User: A tyrosine sits on a helix of my target, among glutamates and aliphatic side chains. The protein is a peptide chain release factor 3 C-terminal domain-containing protein, possibly just one domain of it, and I have a 77-residue minibinder for it.

Target: MPSFSPELFAYLKSTDPSQYKNFKKGVSELQEEGAVQILQSLDESKRDPILAAVGQLQFEVVQYRLQEEYGVETRLEPLGFSLARWVVEGWDALEKAGRLFNTVVVKDRWDAPVLLFKNQWNLEQVAGDCPDLKLSAIAIPPSL

Starting binder: DEEFERYLAAFKNPNERVIARAYYDLLLLLARKGGKKPLIEKFGKRFIEYAKKNAPPEIRGRFIAYLREFIERLKRQ

Co-folded model of the target and the binder:
């Protein structure tokens, strides 16, 4: 599946809590196909997946397929971020960087740290403040 | 479809390729479901507009012609 650098983010929510098991199954299977990228909040009380995409069509495809193939109706709650960067050297490097202003830390499917930025200026300020923090615009699958 | 893959390979921007493939895969899905002609028309028109704006100039005309024929085939199913 081709890599992409996401620019749109939204929580994906099931509209019927009784369908949560089918919802999780459908989201997991669509992610494995590469239809969309999935991020997760570090807050354990926030279990809704974060969809990460380059355009609205990917969100529409995910919602359509969840309804048609899994019988799950969903809604999106947009997030106010426009860029994501993977922390190349992982959680230890992020911890050593210390506090990063105006960013949100989330994790990907491999439990790797991902920073969400509001805009390019925000990214450049963090990069300038933390020059040793290596960032990637695309996901870093584990080595085999 | 090897012809689609050849057009897609001409897209240098990975984000543009992902969207083009998403349109193509959605249209195939709708055709497989049957009875989805209005949606095939809707997303087909959007795909053509996407190609007009984002397809590399050197293949744009041929790609749009390919898409029109592809979409018409799907609507006849």
């Amino acid at each position: 599946m081709p890599s992409f650098s996401p620019e749109l983010f939204a929580y994906l929510k099931s509209t019927d809590p009784s369908q949560y098991k089918n919802f999780k199954k459908g989201v997991s299977e669509l992610q494995e196909e590469g239809a969309v990228q999935i991020l997760q909040s570090l807050d354990e009380s926030k279990r809704d997946p974060i969809l990460a995409a380059v355009g609205q069509l990917q969100f529409e495809v995910v919602q359509y397929r969840l309804q048609e193939e899994y019988g799950v109706e969903t809604r999106l709650e947009p997030l106010g971020f426009s860029l994501a960067r993977w922390v190349v050297e992982g959680w230890d490097a992020l911890e050593k960087a210390g506090r990063l202003f105006n960013t949100v830390v989330v994790k990907d499917r491999w439990d790797a740290p991902v920073l969400l930025f509001k805009n390019q200026w925000n990214l450049e300020q963090v990069a300038g403040d933390c020059p040793d923090l290596k960032l990637s615009a695309i996901a870093i699958p584990p080595s085999l | 479809d090897e012809e689609f893959e050849r057009y897609l390979a001409a897209f240098k921007n990975p984000n543009e390729r992902v969207i083009a493939r998403a349109y193509y895969d959605l249209l195939l899905l709708l055709a497989r479901k049957g009875g989805k002609k209005p949606l095939i028309e809707k997303f087909g028109k959007r795909f053509i507009e996407y190609a007009k704006k984002n397809a590399p100039p050197e293949i744009r005309g041929r790609f749009i012609a390919y898409l029109r024929e592809f979409i018409e085939r799907l609507k006849r199913q």

How do they meet?

Reply: All structures and outcomes here come from computational prediction, not measurement. That tyrosine is the target's Tyr64, in a helical stretch with Leu57, Gln58, Glu60, Val61 and Arg65. The binder's second helix lies along it and reaches the target's loop residues Phe4, Ser5 and Val54, while its third helix meets Leu57 and Glu60. Each variant carries one binder substitution and is compared with the parent, the best design so far.

User: What does I19Q do, in the second helix?

Reply: It scores far below the parent. The binder's Ile19 rests against the target's Val54 and Gln58, and with glutamine the complex has no reliable predicted arrangement. A polar amide is probably a poor replacement for the isoleucine's particular hydrocarbon shape.

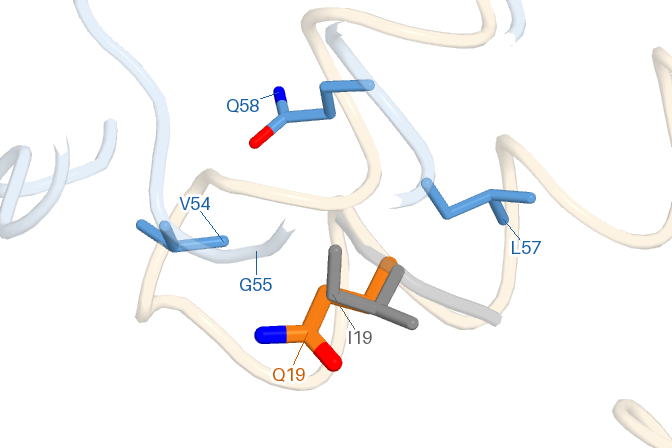
I19Q is overlaid on the parent's pose, with the old side chain gray, the new one orange, and target Val54, Gly55, Leu57 and Gln58 blue. Throughout, dashed lines are the polar contacts of just the one model drawn; the text counts only contacts that most of the models share.

User: And A22G, a turn further along?

Reply: By the score, it is inferior. Alanine and glycine both only graze the target's Leu57, though the binder's Ile19 loses touch with Gln58. Glycine's flexibility may loosen the helix.

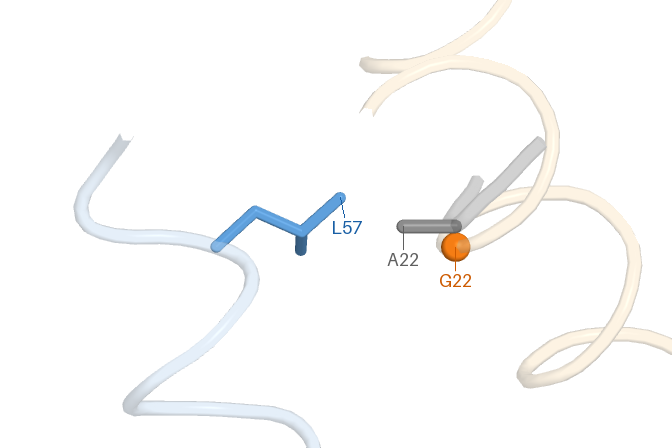
A22G is shown beside target Leu57.

User: What about F43Y, in the third helix?

Reply: This variant scores above the parent and takes its place. The binder's Phe43 lies against the target's Leu57. Tyrosine keeps that contact and adds a hydrogen bond to the target's Glu60. It likely suits this spot because a hydrophobic side chain and a carboxylate sit close together, one for the ring and one for the hydroxyl.

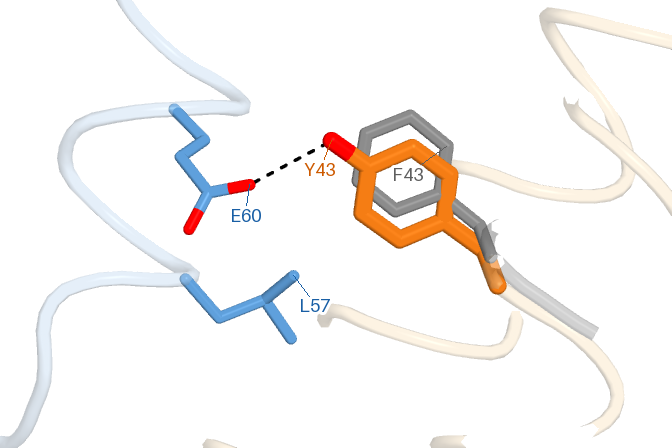
F43Y is shown with target Leu57 and Glu60.

User: How does R17V fare, in the second helix?

Reply: It scores about level with the parent, so the binder keeps Arg17. Neither side chain makes a lasting contact with the target, which may explain why such different chemistry matters so little.

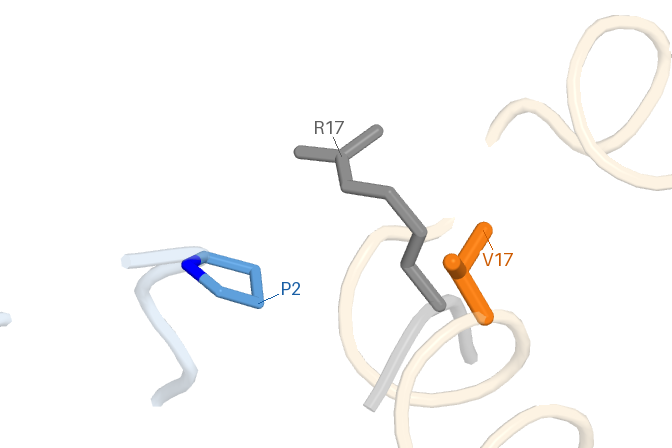
R17V is shown with target Pro2.

User: What happens with Y43K?

Reply: The variant is inferior by the score. Lysine forms a salt bridge with the target's Glu60 but gives up the ring's contact with Leu57. The binder's Arg46 also loses its own bridge to Glu60, Leu26 leaves the target's Val61, and the binder's Val18 takes over from Ile19 against Gln58. In this parent, the new charge pair apparently cannot offset those losses.

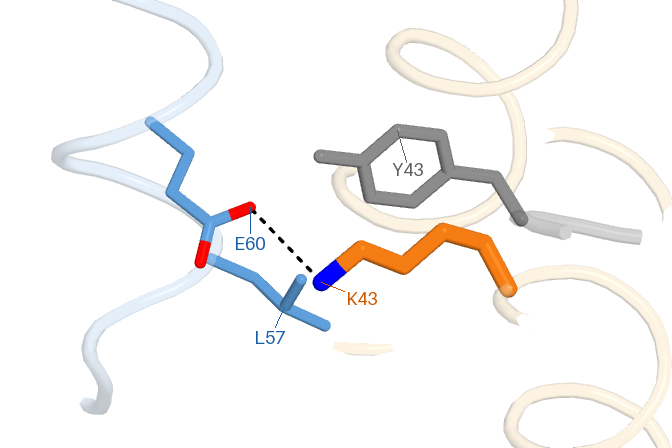
Y43K is shown with target Leu57 and Glu60.

User: And I19V?

Reply: It scores far below the parent. The isoleucine's contacts with the target's Val54 and Gln58 give way to a complex the prediction cannot place with confidence. Valine is hydrophobic too and only one carbon smaller. Together with the glutamine result, this suggests the position needs isoleucine's reach and shape as well as its nonpolar character.

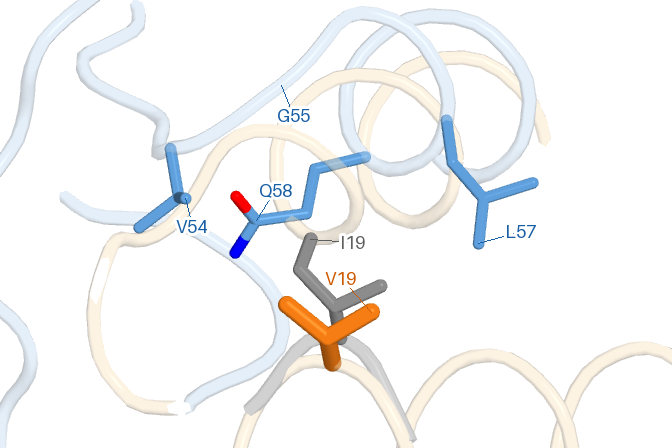
I19V is overlaid on the parent's pose near target Val54, Gly55, Leu57 and Gln58.

User: What does K36I do, in the loop after the second helix?

Reply: It scores below the parent. Both side chains merely brush the target's Tyr64, and the binder's Asn15 gains a hydrogen bond to the target's Glu7, so the contacts don't explain the drop. A bulky hydrophobic residue may sit poorly in this loop.

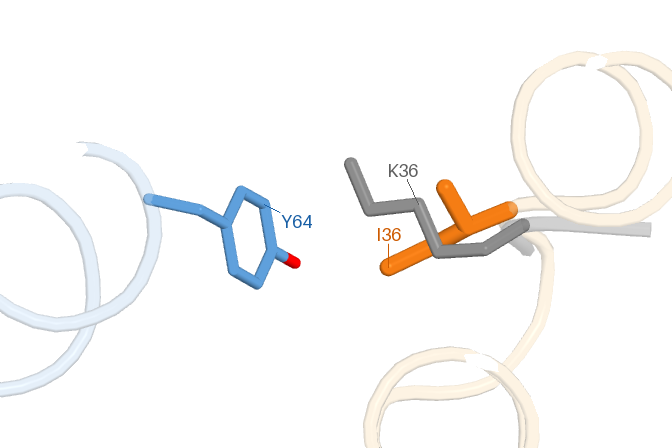
K36I is shown beside target Tyr64.

User: How about N15I, in the second helix?

Reply: By the score, it is far inferior. The binder's Asn15 hydrogen bonds to the backbone of the target's Ser5 and touches Val54. With isoleucine, no dependable binding arrangement emerges. Its side chain cannot hydrogen bond, so the asparagine's amide probably helps fix this end of the helix in place.

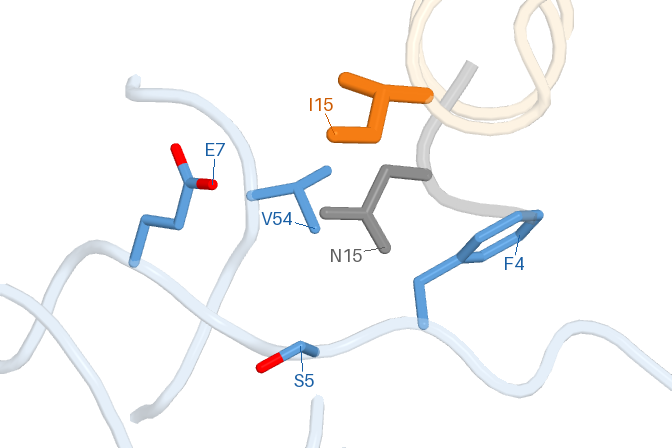
N15I is shown with target Phe4, Ser5, Glu7 and Val54.

User: And L30W, toward the other end of that helix?

Reply: This one scores below the parent. Tryptophan lies against the target's Tyr64, as leucine does. The binder's Leu26 even gains contact with Tyr64, and its Leu29 with the target's Glu68 and Glu69. Those gains leave the result unexplained, although the large indole may be awkward to accommodate.

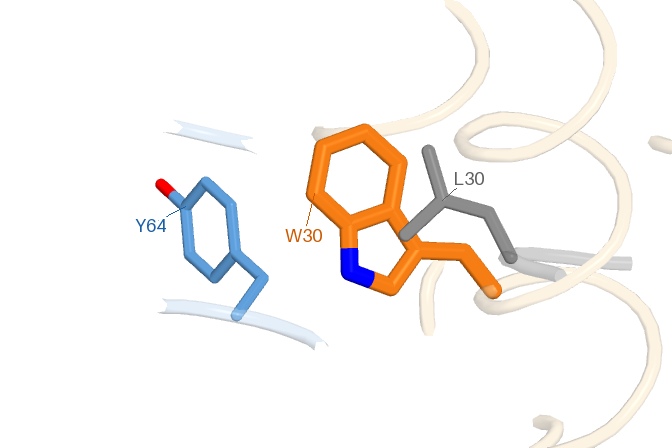
L30W is shown beside target Tyr64.

User: What comes of R46Y, in the third helix?

Reply: The variant scores far below the parent. The binder's Arg46 forms a salt bridge with the target's Glu60, whereas tyrosine finds no stable partner, and Ile19 also slips off the target's Gln58. A long, positively charged side chain seems much better suited to reaching this carboxylate.

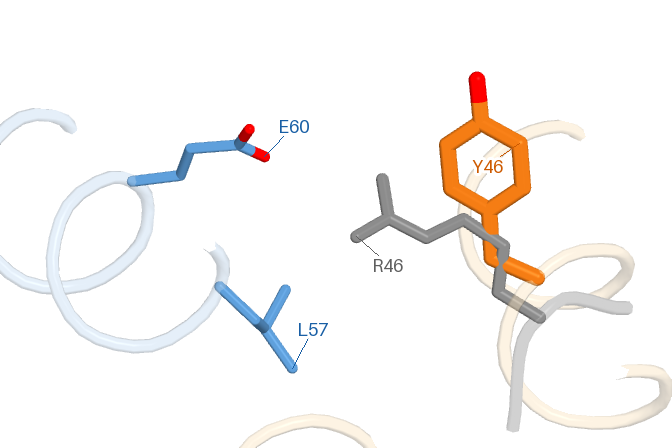
R46Y is shown with target Leu57 and Glu60.

User: What about L29Y, in the second helix?

Reply: It is superior by the score and becomes the parent. The binder's Leu29 lies against the target's Tyr64 and Arg65. Tyrosine keeps both and extends to Glu69, touching it and forming a hydrogen bond. Elsewhere, the binder's Lys36 gains a salt bridge to the target's Glu68, Leu39 meets Tyr64, and Asn15 hydrogen bonds to Glu7, while Ile19 loses Gln58. A ring with a polar tip plausibly matches this mixed aromatic and charged surface.

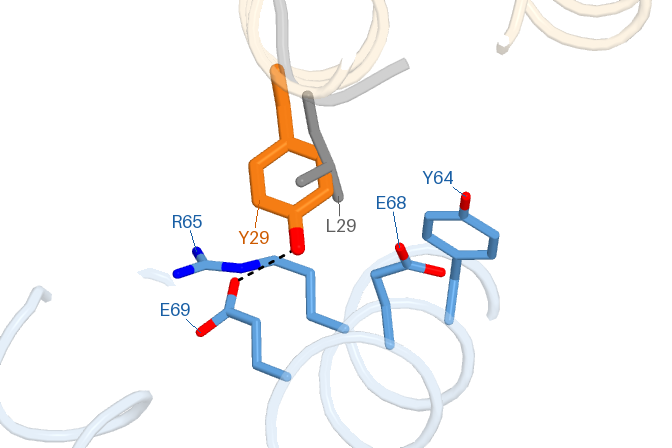
L29Y is shown with target Tyr64, Arg65, Glu68 and Glu69.

User: How does K36Y compare?

Reply: It scores far below the parent. The salt bridge to the target's Glu68 becomes a hydrogen bond, and the binder's Lys33 loses its contact with that glutamate. Lost charge could contribute, but isoleucine already fares poorly here in a parent without the bridge, so bulk in the loop is a plausible shared cause.

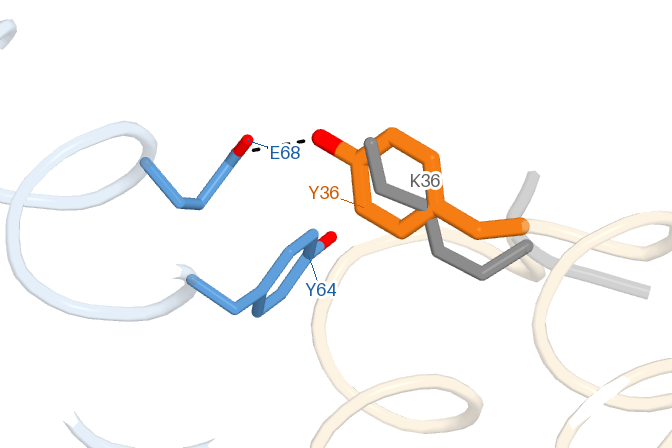
K36Y is shown with target Tyr64 and Glu68.

User: And G34V, in the same loop?

Reply: The score is essentially unchanged, and the binder keeps Gly34. Neither residue holds a contact with the target. Nearby, the binder's Lys36 gains a hydrogen bond to the target's Tyr64 and Lys33 leaves Glu68, with no clear net effect.

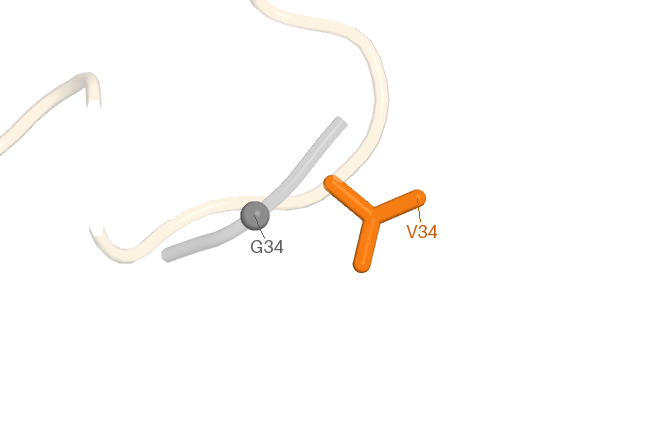
G34V is shown with no target residue near enough to draw.

User: What does L26F do, midway along the second helix?

Reply: It scores above the parent and is carried forward. The binder's Leu26 touches the target's Val61, and phenylalanine spans both Val61 and Tyr64. Those two lie about a helical turn apart, and the broader ring probably covers their shared hydrophobic surface more fully.

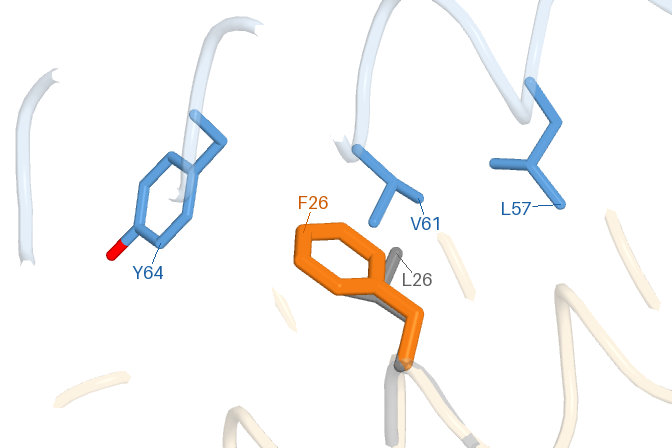
L26F is shown with target Leu57, Val61 and Tyr64.

User: What does Y43K do in this parent?

Reply: Here it scores about the same as the parent, which keeps Tyr43. Lysine again trades the Leu57 contact and the hydrogen bond for a salt bridge to the target's Glu60. This time the binder's Arg46 keeps its bridge, position 26 stays on Val61, and Ile19 gains the target's Gly55. Perhaps L26F/L29Y steadies the interface enough to tolerate the exchange, though neither substitution can be singled out.

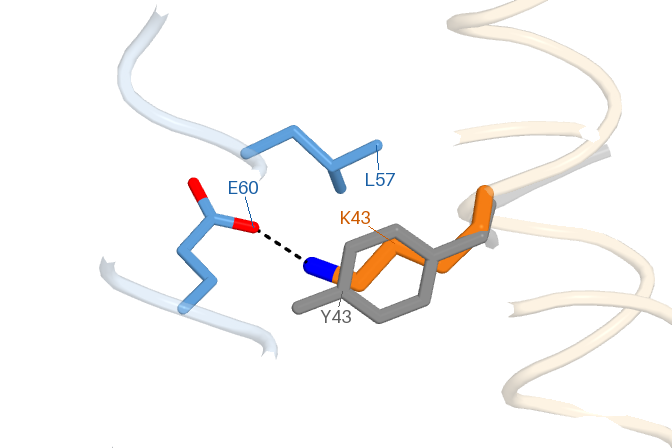
Y43K is shown in the updated parent with target Leu57 and Glu60.

User: How about K36S?

Reply: It is on a par with the parent by the score, so Lys36 stays. Serine gives up both the hydrogen bond to the target's Tyr64 and the salt bridge to Glu68, and the binder's Lys33 leaves Glu68 as well. These contacts therefore look dispensable. The trouble with isoleucine and tyrosine more likely reflects their bulk or hydrophobicity than the missing charge.

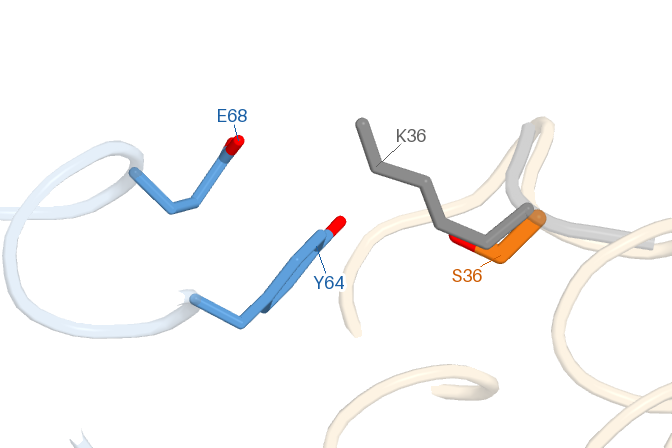
K36S is shown with target Tyr64 and Glu68.

User: And K33E, at the end of the second helix?

Reply: It scores neither clearly above nor below the parent, and is not kept. The binder's Lys33 rests against the target's Glu68. Glutamate instead touches Tyr64 and hydrogen bonds to it, while placing a negative charge near Glu68. The new contact and the repulsion may roughly cancel.

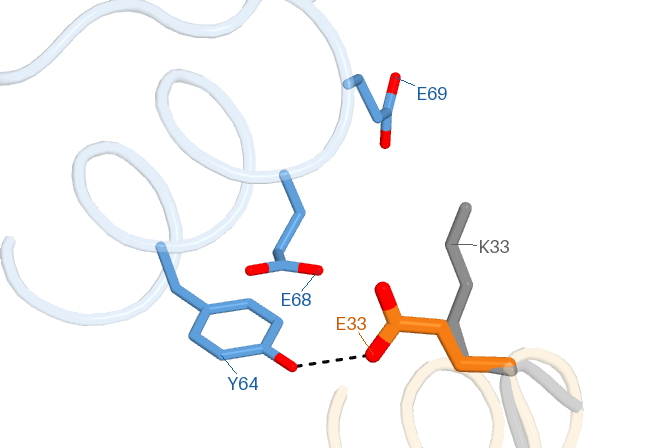
K33E is shown with target Tyr64, Glu68 and Glu69.

User: Which design is best overall?

Reply: The one carrying L26F/L29Y/F43Y. It scores far above the starting binder, and its interface is predicted with confidence, though whether it really binds is unknown.

Final binder: DEEFERYLAAFKNPNERVIARAYYDFLLYLARKGGKKPLIEKYGKRFIEYAKKNAPPEIRGRFIAYLREFIERLKRQ

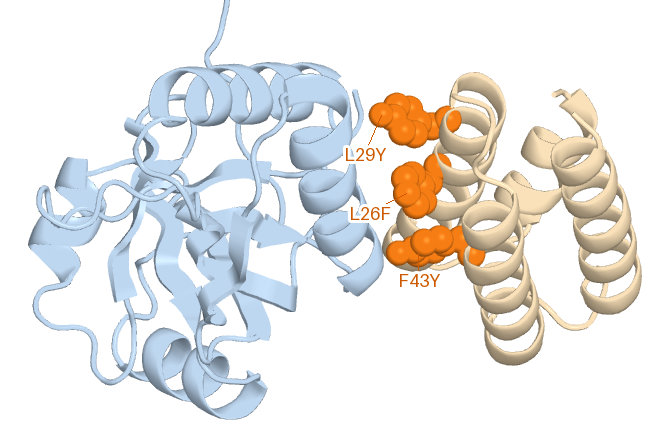
The whole final complex shows the target in pale blue, the binder in pale orange, and the side chains that differ from the start as orange spheres.

User: So what does this target want from a binder?

Reply: The predictions favor nonpolar cover over the target's Leu57, Val61 and Tyr64, with polar groups reaching the neighboring glutamates. On the binder, that means phenylalanine at 26 across Val61 and Tyr64, and tyrosine at 29 along Tyr64 and Arg65 with a hydrogen bond to Glu69. Tyrosine at 43 serves both Leu57 and Glu60, although lysine matches it once Phe26 and Tyr29 are present. The binder's Val18 on Phe4 and Val54, Tyr23 on Leu57 and Leu39 on Tyr64 add further cover, but no variant tests them.

The predictions also favor keeping the binder's Asn15 for the target's Ser5 backbone and Glu7, Ile19 for its fit against Val54, and Arg46 for its charge pair with Glu60. Every replacement tried at these positions scores far below its parent.

They argue against glycine at binder position 22, tryptophan in place of Leu30, and bulky hydrophobic or aromatic residues at 36, where lysine or a small serine serves. Positions 17, 33 and 34 tolerate the substitutions tried, with no predicted gain.